# Mutating a minibinder against a flavodoxin-like domain

A histidine on a helix sits at the heart of this binding site, where a serine, an arginine and a tyrosine from the binder's strands converge on it. It belongs to our target, a flavodoxin-like domain-containing protein from Arachnia propionica, and the binder is a 77-residue miniprotein. Every structure and binding effect described here is predicted by computation, and none has been measured.

Target sequence: MSTLIIVESYFGNTLQIAHAIADALPNAKLQSFDEAPDAIPDDIDLLLLGAPTHETALPSPKSRHSAATRNSAGSTNRVQPPPQRGLAEWAKHATIPAGTRTITFDTSAGRFATMFGCAAKAAAKQLRTRGFQVERGPSFTVTAGDVLATGQQEQAAQWAASLLSKN

Starting binder: MLRIESYTRGSSRRVRFRYRGITFTYYRFAGREFLPVQGADASEELRRRLVELARLYAENRSLPTAEEVEEARRALA

Predicted starting complex, target first:
């Protein structure tokens, strides 16, 4: 099984989740949305799309710029340039083969956010509107101070392992 | 006693340090570097020192010297 994980992350939380998922899968690669092809190759069995939730939605150019200029707990540098595009922009032009199982995931400020909006829900809706079959996947919790809640990497690994059992 | 593990997964590079129950993971991805904080008390100086050590290992692919390891350990205490 070949897995492609495409992710954006500004404090490292979504990236940590992406790595926990990848470590639980037999053949997974991580890419940024700047690097990702618009046309997903048909030899990809599992496509995972990850983003942090910004104000109940996908990151935007404005919110990415704000995140990239903010000096916070997950950053090793004071300021780093924002990426050219993220999930929202990629999803506007991307094509996904019918044989590729596609699932979104996100990091969010709390479980309650999944009821009112999160990046995974927004991304799945955008791609479904374009005619693709996309499953909304889990939201992983970020606490105050922009760090993952305890146990979230383990939960991500467990979720990823469950995908190998015929889903 | 210091264990250093380096992984590349696609375009993401990860360097993990394990020493006497302390674990730090450095990430380089999409032109950005991350050292996620595992505790509330990690100082900016400690983070800077760990990033420098991780960069040396990631760029040169050589193990740090015993002196570099001990210096990092003292900064963690």
């Amino acid at each position: 099984m070949s897995t492609l994980i495409i992710v954006e992350s500004y404090f490292g939380n979504t990236l940590q989740i992406a790595h926990a998922i990848a470590d639980a899968l037999p053949n997974a690669k991580l890419q940024s949305f700047d690097e990702a092809p618009d046309a997903i190759p048909d030899d990809i069995d599992l496509l995972l799309l990850g983003a942090p939730t910004h104000e109940t939605a996908l990151p935007s150019p404005k919110s990415r710029h704000s995140a990239a200029t903010r000096n916070s707990a997950g950053s090793t540098n004071r300021v780093q340039p924002p990426p050219q595009r993220g999930l929202a922009e990629w999803a506007k032009h991307a094509t996904i083969p019918a044989g590729t199982r596609t699932i979104t995931f996100d990091t969010s400020a709390g479980r309650f956010a999944t009821m009112f909006g999160c990046a995974a829900k927004a991304a799945a809706k955008q791609l479904r509107t374009r005619g693709f079959q996309v499953e909304r996947g889990p939201s992983f919790t970020v606490t105050a101070g922009d760090v993952l809640a305890t146990g979230q990497q383990e939960q991500a690994a467990q979720w990823a392992a469950s995908l190998l059992s015929k889903n | 006693m210091l264990r250093i593990e380096s992984y590349t997964r696609g375009s993401s590079r990860r360097v993990r340090f394990r020493y006497r129950g302390i674990t730090f993971t450095y990430y380089r991805f999409a032109g950005r570097e991350f050292l996620p904080v595992q505790g509330a008390d990690a100082s900016e100086e400690l983070r800077r020192r760990l990033v420098e050590l991780a960069r040396l290992y990631a760029e040169n692919r050589s193990l740090p010297t015993a002196e570099e390891v001990e210096e990092a350990r003292r900064a963690l205490a």

The histidine is target His19, and its partners are binder Ser12, Arg14 and Tyr27. One helical turn along, target Asp23 forms salt bridges with binder Arg9 and Arg14. Binder Ser11 pairs its backbone with target Leu30, while binder Phe29 and Phe34 flank target Leu15. Binder Arg32 and Glu33 reach a target loop around Gln80.

Each variant is made from the running best and compared with it, beginning with this starting binder.

## Glu33Asp/Glu44Pro

Under Glu33Asp/Glu44Pro, interaction with the target is predicted to be essentially unaffected.

Binder Glu33, on the fourth strand, makes a backbone hydrogen bond with target Gln80. The shorter aspartate keeps both that bond and the negative charge. Position 44, in the binder's helix, has no lasting target contact as either glutamate or proline. A backbone bond between binder Leu35 and target Gly74 disappears at little apparent cost. The starting binder remains the running best.

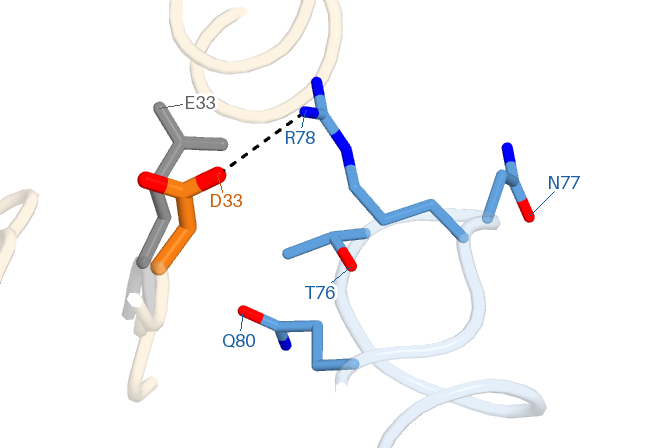
Glu33Asp, with the old side chain in gray, the new one in orange, and target Thr76, Asn77, Arg78 and Gln80 in blue. These views use one predicted model apiece and draw its polar contacts as dashes; only those that persist from model to model count as bonds in the text.

## Arg9Tyr/Phe29Leu

When Arg9Tyr/Phe29Leu is applied, predicted binding weakens sharply.

Binder Arg9, on the first strand, lies against target Ala22 and Leu30, pairs with Asp23 and hydrogen-bonds to the backbone of Ala28. Binder Phe29, on the third strand, covers target Val7, Leu15, Gln31 and Ser32. The mutations remove a charge and shrink a hydrophobic side chain, but the variant cannot be placed reliably on the target, so there are no new contacts to explain the drop. The pair is set aside.

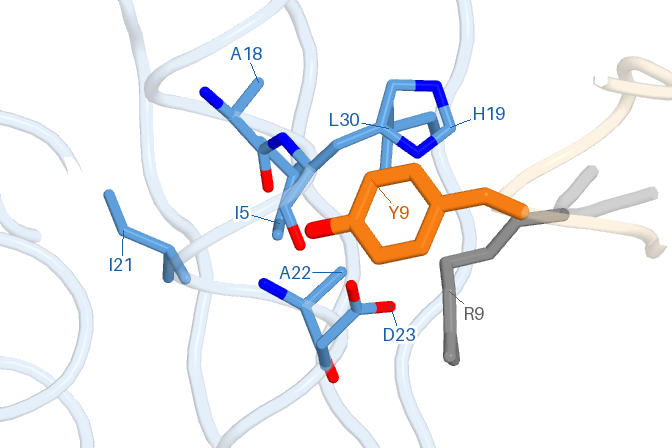
Arg9Tyr, overlaid on the earlier design's pose, with target residues including His19, Ala22, Asp23 and Leu30.

## Phe29Leu/Leu63Gln

The Phe29Leu/Leu63Gln variant's affinity is estimated to be higher than that of the running best.

Binder Leu29 touches the same target residues as the phenylalanine, so this patch does not seem to require an aromatic ring. Position 63, in a binder loop, makes no sustained target contact before or after. Elsewhere, binder Ser11 gains a hydrogen bond to the backbone of target Leu30, and binder Arg32 shifts its packing from target Ala68 and Gln80 to Pro83. These small rearrangements do not reveal which mutation helps. Both are carried forward.

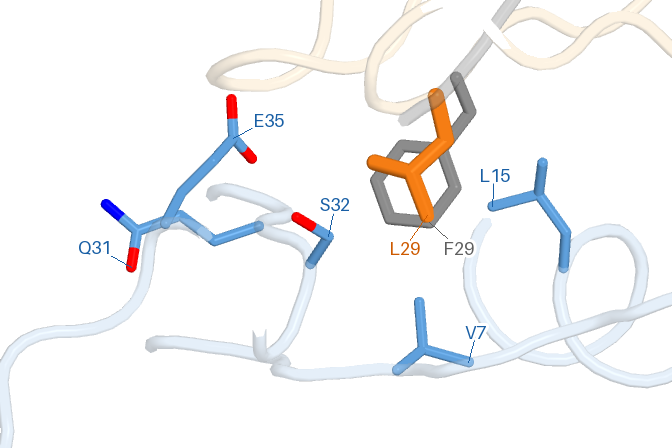
Phe29Leu with target Val7, Leu15, Gln31, Ser32 and Glu35.

## Ser11Tyr/Arg55Gln

With Ser11Tyr/Arg55Gln, binding is expected to fall far below that of the running best.

Binder Ser11 sits in a loop and hydrogen-bonds to target Glu35 and the backbone of Leu30. A tyrosine carries its hydroxyl much farther out, and its ring may not fit where the two backbones meet. Binder Arg55, in the helix, lies near the similarly charged target Arg78. No dependable bound structure emerges, which leaves each mutation's role uncertain, and neither is kept.

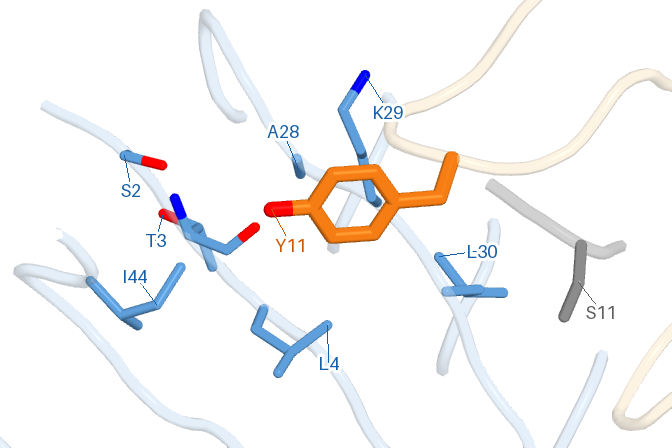
Ser11Tyr, overlaid on the earlier design's pose, with target residues including Ala28, Lys29 and Leu30.

## Leu35His/Arg55Trp

Under Leu35His/Arg55Trp, interaction with the target is predicted to be disfavoured.

In the running best, binder loop residue Leu35 has no stable partner on the target. Histidine there rests against target Thr76 and forms a backbone hydrogen bond with it. Tryptophan at binder position 55 removes the positive charge near target Arg78 but finds no contact of its own. Binder Arg32 regains packing with target Gln80, while binder Arg14 loses its packing with target His19. Much of this looks helpful, so the contacts explain the result poorly. The running best stands.

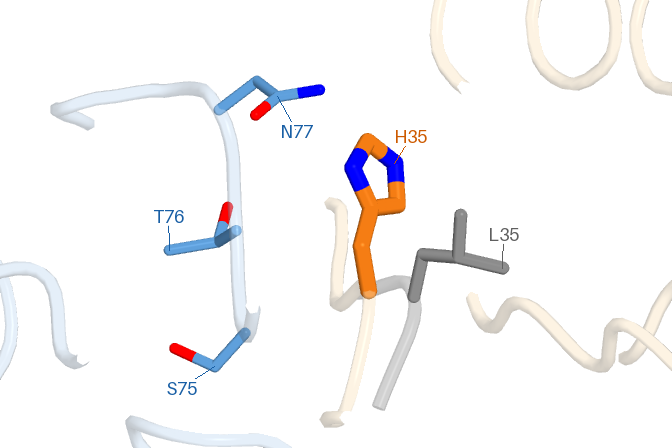
Leu35His with target Ser75, Thr76 and Asn77.

## Arg9Tyr/Arg13Gln

When Arg9Tyr/Arg13Gln is applied, the modelled interaction strengthens.

In the running best, binder Arg9 lies against target His19, Ala22 and Leu30 and shares a backbone bond with Leu30. Tyrosine preserves all of this and replaces the salt bridge to target Asp23 with packing and a hydrogen bond. A ring tipped with a hydroxyl plausibly suits a nonpolar patch bordered by an acid. Binder position 13, on the second strand, only grazes His19 as either residue. Binder Arg14 also gains a hydrogen bond to His19, and binder Leu35 settles against target Thr76.

Both mutations are carried forward. The running best now contains Tyr9 and Leu29, the pair that fared so poorly without Gln13 and Gln63, which suggests that their effect depends on the surrounding sequence.

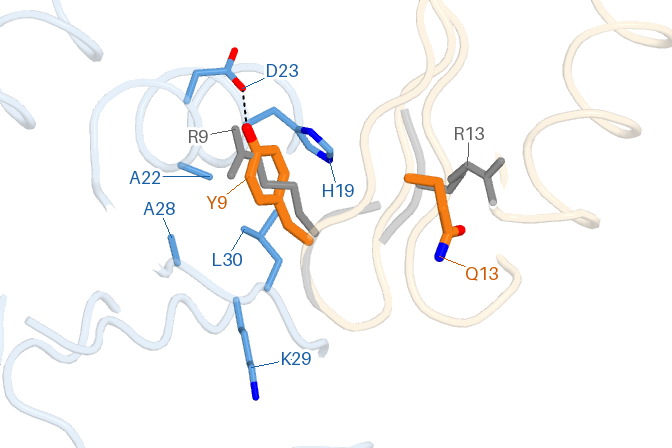
Arg9Tyr/Arg13Gln with target residues including His19, Ala22, Asp23 and Leu30.

## Glu33Phe/Gln38His

The affinity of Glu33Phe/Gln38His is estimated to be much lower than that of the running best.

By now, binder Glu33 forms a salt bridge with target Arg78. Phenylalanine leans on target Gln80 and bonds to it through the backbone, but cannot supply the charge. Binder loop position 38 stays off the interface. Although binder Arg32 and Phe34 pick up some packing, binder Arg14 loses its hydrogen bond to target His19, and binder Leu29 and Phe34 lose touch with target Val7 and Ser9, respectively. The missing salt bridge and these wider shifts may both contribute. The variant is dropped.

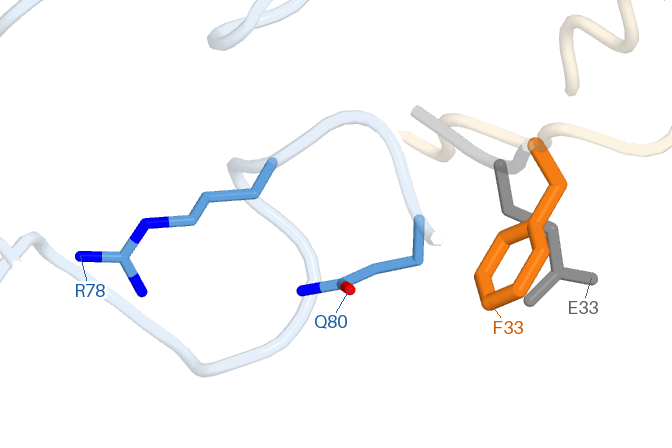
Glu33Phe with target Arg78 and Gln80.

## Glu33Asp/Arg55Phe

With Glu33Asp/Arg55Phe, binding is expected to decrease relative to the running best.

Binder Asp33 retains the salt bridge to target Arg78 and the backbone bond to Gln80. Binder Phe55 finds no lasting partner, and binder Leu35 slips off target Thr76. Since Glu33Asp appeared earlier in a neutral variant, suspicion falls on Arg55Phe, although the background has changed since then. Neither mutation is kept.

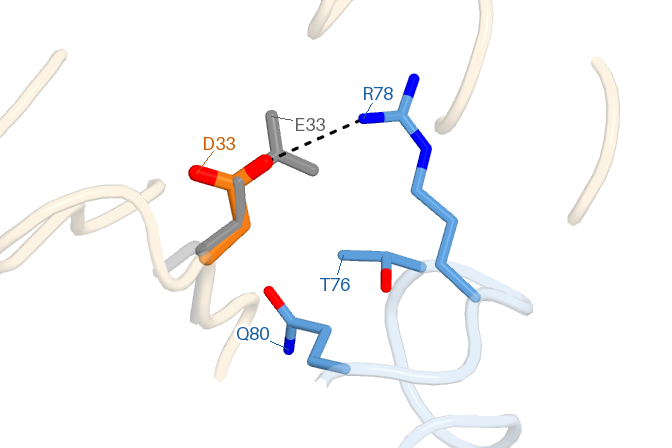
Glu33Asp with target Thr76, Arg78 and Gln80.

## Ile22Leu/Arg55Phe

Under Ile22Leu/Arg55Phe, the computed interaction is less favourable.

Binder position 22, on the third strand, does not engage the target as either isoleucine or leucine. Phe55 again removes a like charge near target Arg78, which ought to relieve repulsion, so the contacts do not account for the loss. One possibility is that arginine suits the binder's own helix better than an aromatic residue does. The running best is unchanged.

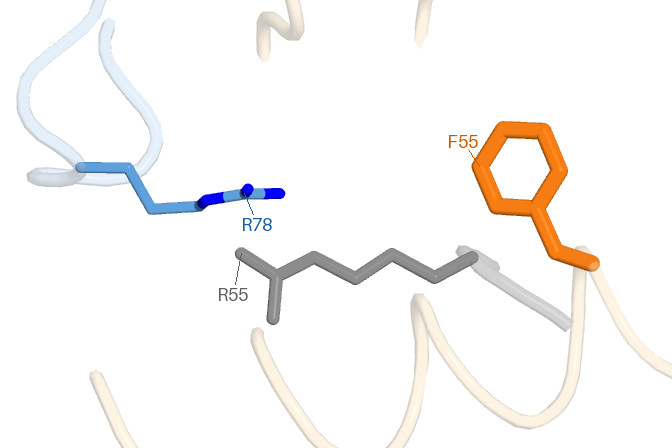
Arg55Phe with target Arg78.

## Ser11Thr/Glu33Gln

When Ser11Thr/Glu33Gln is applied, the hold on the target is predicted to weaken.

Binder Thr11 keeps the backbone pairing with target Leu30 and the hydrogen bond to Glu35, and adds packing against Glu35. However, it loses serine's additional bond to the Leu30 backbone. Binder Gln33 keeps its backbone bond with target Gln80 but, being neutral, gives up the salt bridge to Arg78. Each conservative swap removes a polar interaction, and either could explain the decline. Both are discarded.

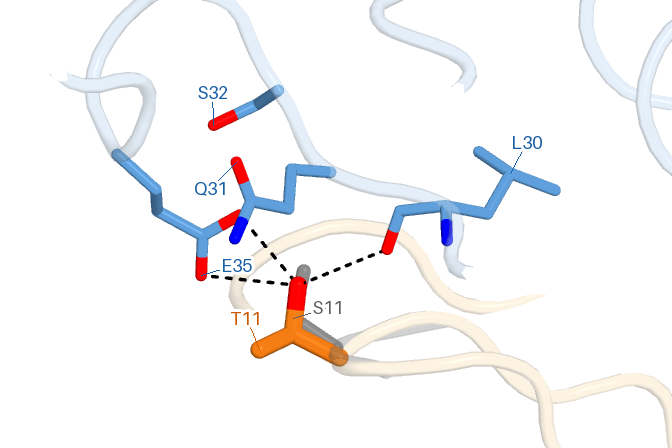
Ser11Thr with target Leu30, Gln31, Ser32 and Glu35.

## Ser11Arg/Phe34Trp

The Ser11Arg/Phe34Trp variant's affinity is estimated to be far below that of the running best.

Binder Phe34, on the fourth strand, nestles against target Ser9, Tyr10, Gly12 and Leu15. Tryptophan may be too large for that spot, and a long arginine is unlikely to reproduce the close hydrogen bonds of binder Ser11. Both ideas are tentative, because the variant has no trustworthy docked position. It goes no further.

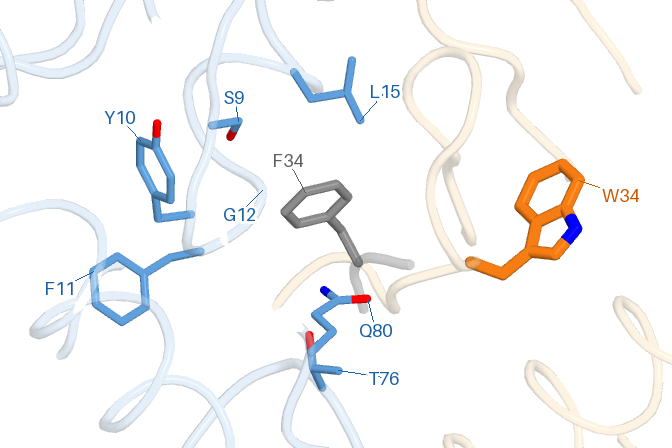
Phe34Trp, overlaid on the earlier design's pose, with target residues including Ser9, Tyr10, Phe11, Gly12 and Leu15.

## Tyr9Met/Tyr27Ser

With Tyr9Met/Tyr27Ser, binding is expected to drop steeply.

Binder Met9 touches target Ala22, Lys29 and Leu30, but lacks tyrosine's contacts with His19 and Asp23 and its backbone bond to Leu30. On the third strand, binder Tyr27 spans target Leu15, Gln16 and His19, whereas serine only brushes Leu15 and His19. Binder Ser11 and Arg14 also lose hydrogen bonding. Removing both rings probably leaves the target helix poorly covered, though their shares cannot be separated. The tyrosines stay.

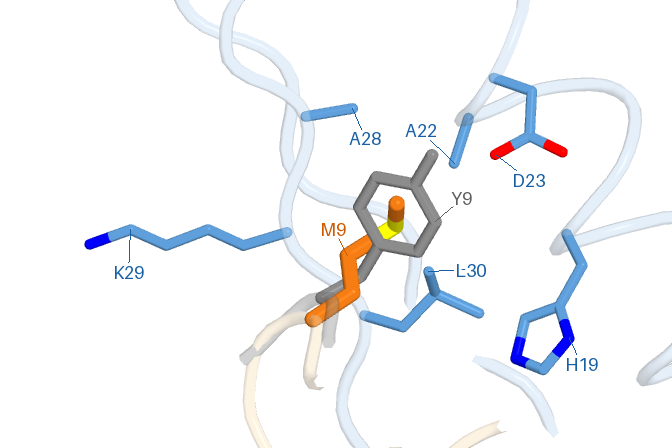
Tyr9Met with target residues including His19, Ala22, Asp23, Lys29 and Leu30.

## Glu59Asp/Ser62Arg

Under Glu59Asp/Ser62Arg, interaction with the target is predicted to be favoured.

Position 59 lies in the binder's helix and position 62 in the following loop. Neither holds a target contact before or after mutation, so the interface offers no explanation. The shorter acid or the added positive charge might act through the binder's fold or its overall electrostatics, but that is conjecture. Both mutations are carried forward.

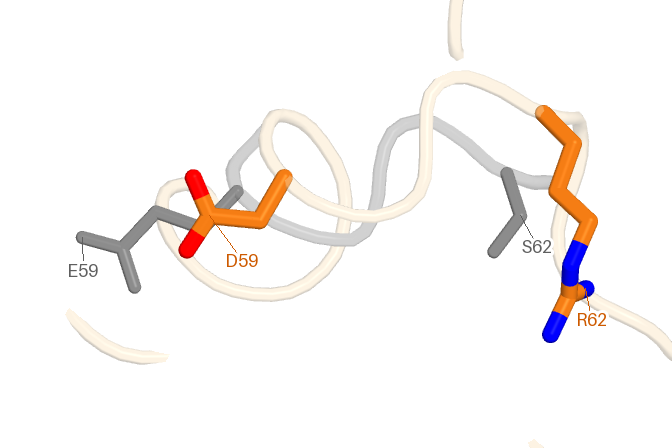
Glu59Asp/Ser62Arg, with no target residue near enough to be drawn.

## Leu29Asp/Phe34Glu

When Leu29Asp/Phe34Glu is applied, predicted binding weakens greatly.

Binder Leu29 and Phe34 together cover target Val7, Leu15 and the loop from Ser9 to Gly12. Putting acids there would strip water from charged groups and sacrifice hydrophobic packing. That is a likely reason why no convincing complex forms in the prediction, although neither mutation is tested alone. The variant is rejected.

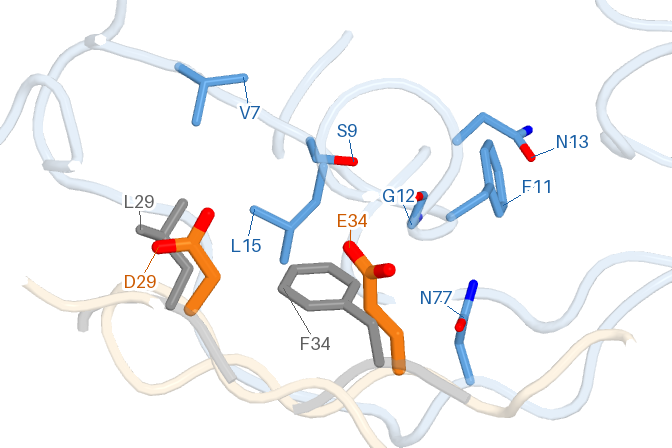
Leu29Asp/Phe34Glu, overlaid on the earlier design's pose, with target residues including Val7, Ser9, Phe11, Gly12 and Leu15.

## Pro36Ala/Arg55Phe

The affinity of Pro36Ala/Arg55Phe is estimated to be lower than that of the running best.

Binder Pro36, in a loop, rests on target Gln16, which the smaller, more flexible alanine scarcely reaches. Binder Phe55 trades the like-charge encounter with target Arg78 for a glancing touch. Binder Tyr9 also loses its packing with target His19, and binder Arg32 moves from target Pro83 toward Ala68 and Pro81. Either mutation could be responsible, and neither is kept.

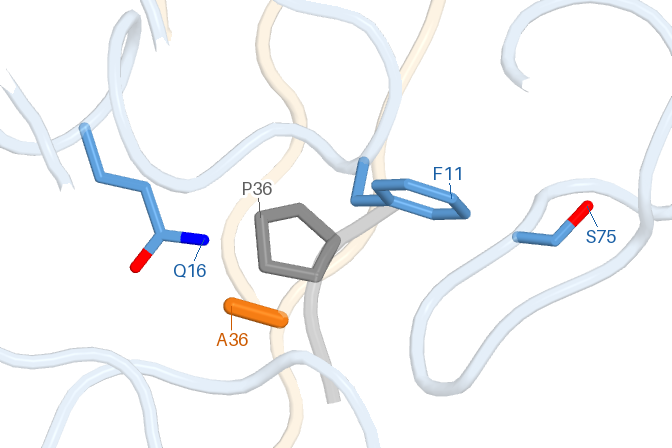
Pro36Ala with target Phe11, Gln16 and Ser75.

## Arg9Tyr/Arg13Gln/Phe29Leu/Glu59Asp/Ser62Arg/Leu63Gln

The best design overall combines these six mutations. It is predicted to bind far better than the starting binder, and its interface is modelled with confidence.

Final binder: MLRIESYTYGSSQRVRFRYRGITFTYYRLAGREFLPVQGADASEELRRRLVELARLYADNRRQPTAEEVEEARRALA

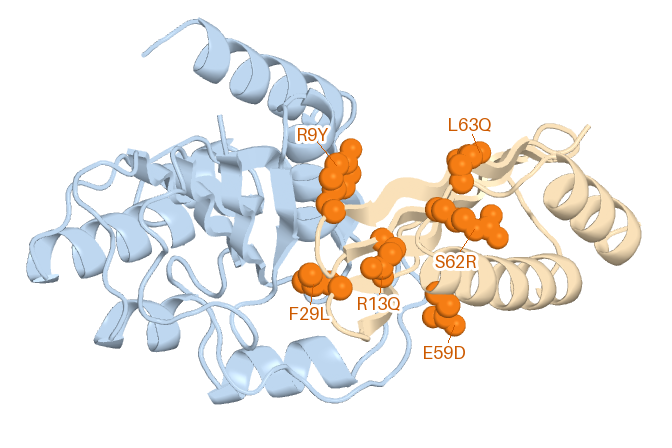
The final complex, with the target in pale blue, the binder in pale orange and the side chains that differ from the start as orange spheres.

## What this target wants from a binder

The predictions favour broad coverage of the target helix around His19. Binder Tyr9 and Tyr27 supply aromatic packing, Ser12 and Arg14 hydrogen-bond to the histidine, and Tyr9 and Arg14 engage target Asp23. Around target Leu15, they favour hydrophobic side chains, with leucine at binder position 29 and phenylalanine at 34, while binder Pro36 rests on neighbouring Gln16. They also favour a small serine at binder position 11, bonded to target Leu30 and Glu35, and an acid at 33 facing target Arg78.

Predicted binding suffers in variants that enlarge binder Ser11, neutralise position 33, remove the rings at 9 and 27, or put acids at 29 and 34. Every variant that replaces binder Arg55 also loses ground, so its apparent repulsion with target Arg78 is a poor reason to change it. Because all the mutations come in pairs, these preferences are inferences, and each is worth checking again whenever the surrounding sequence changes.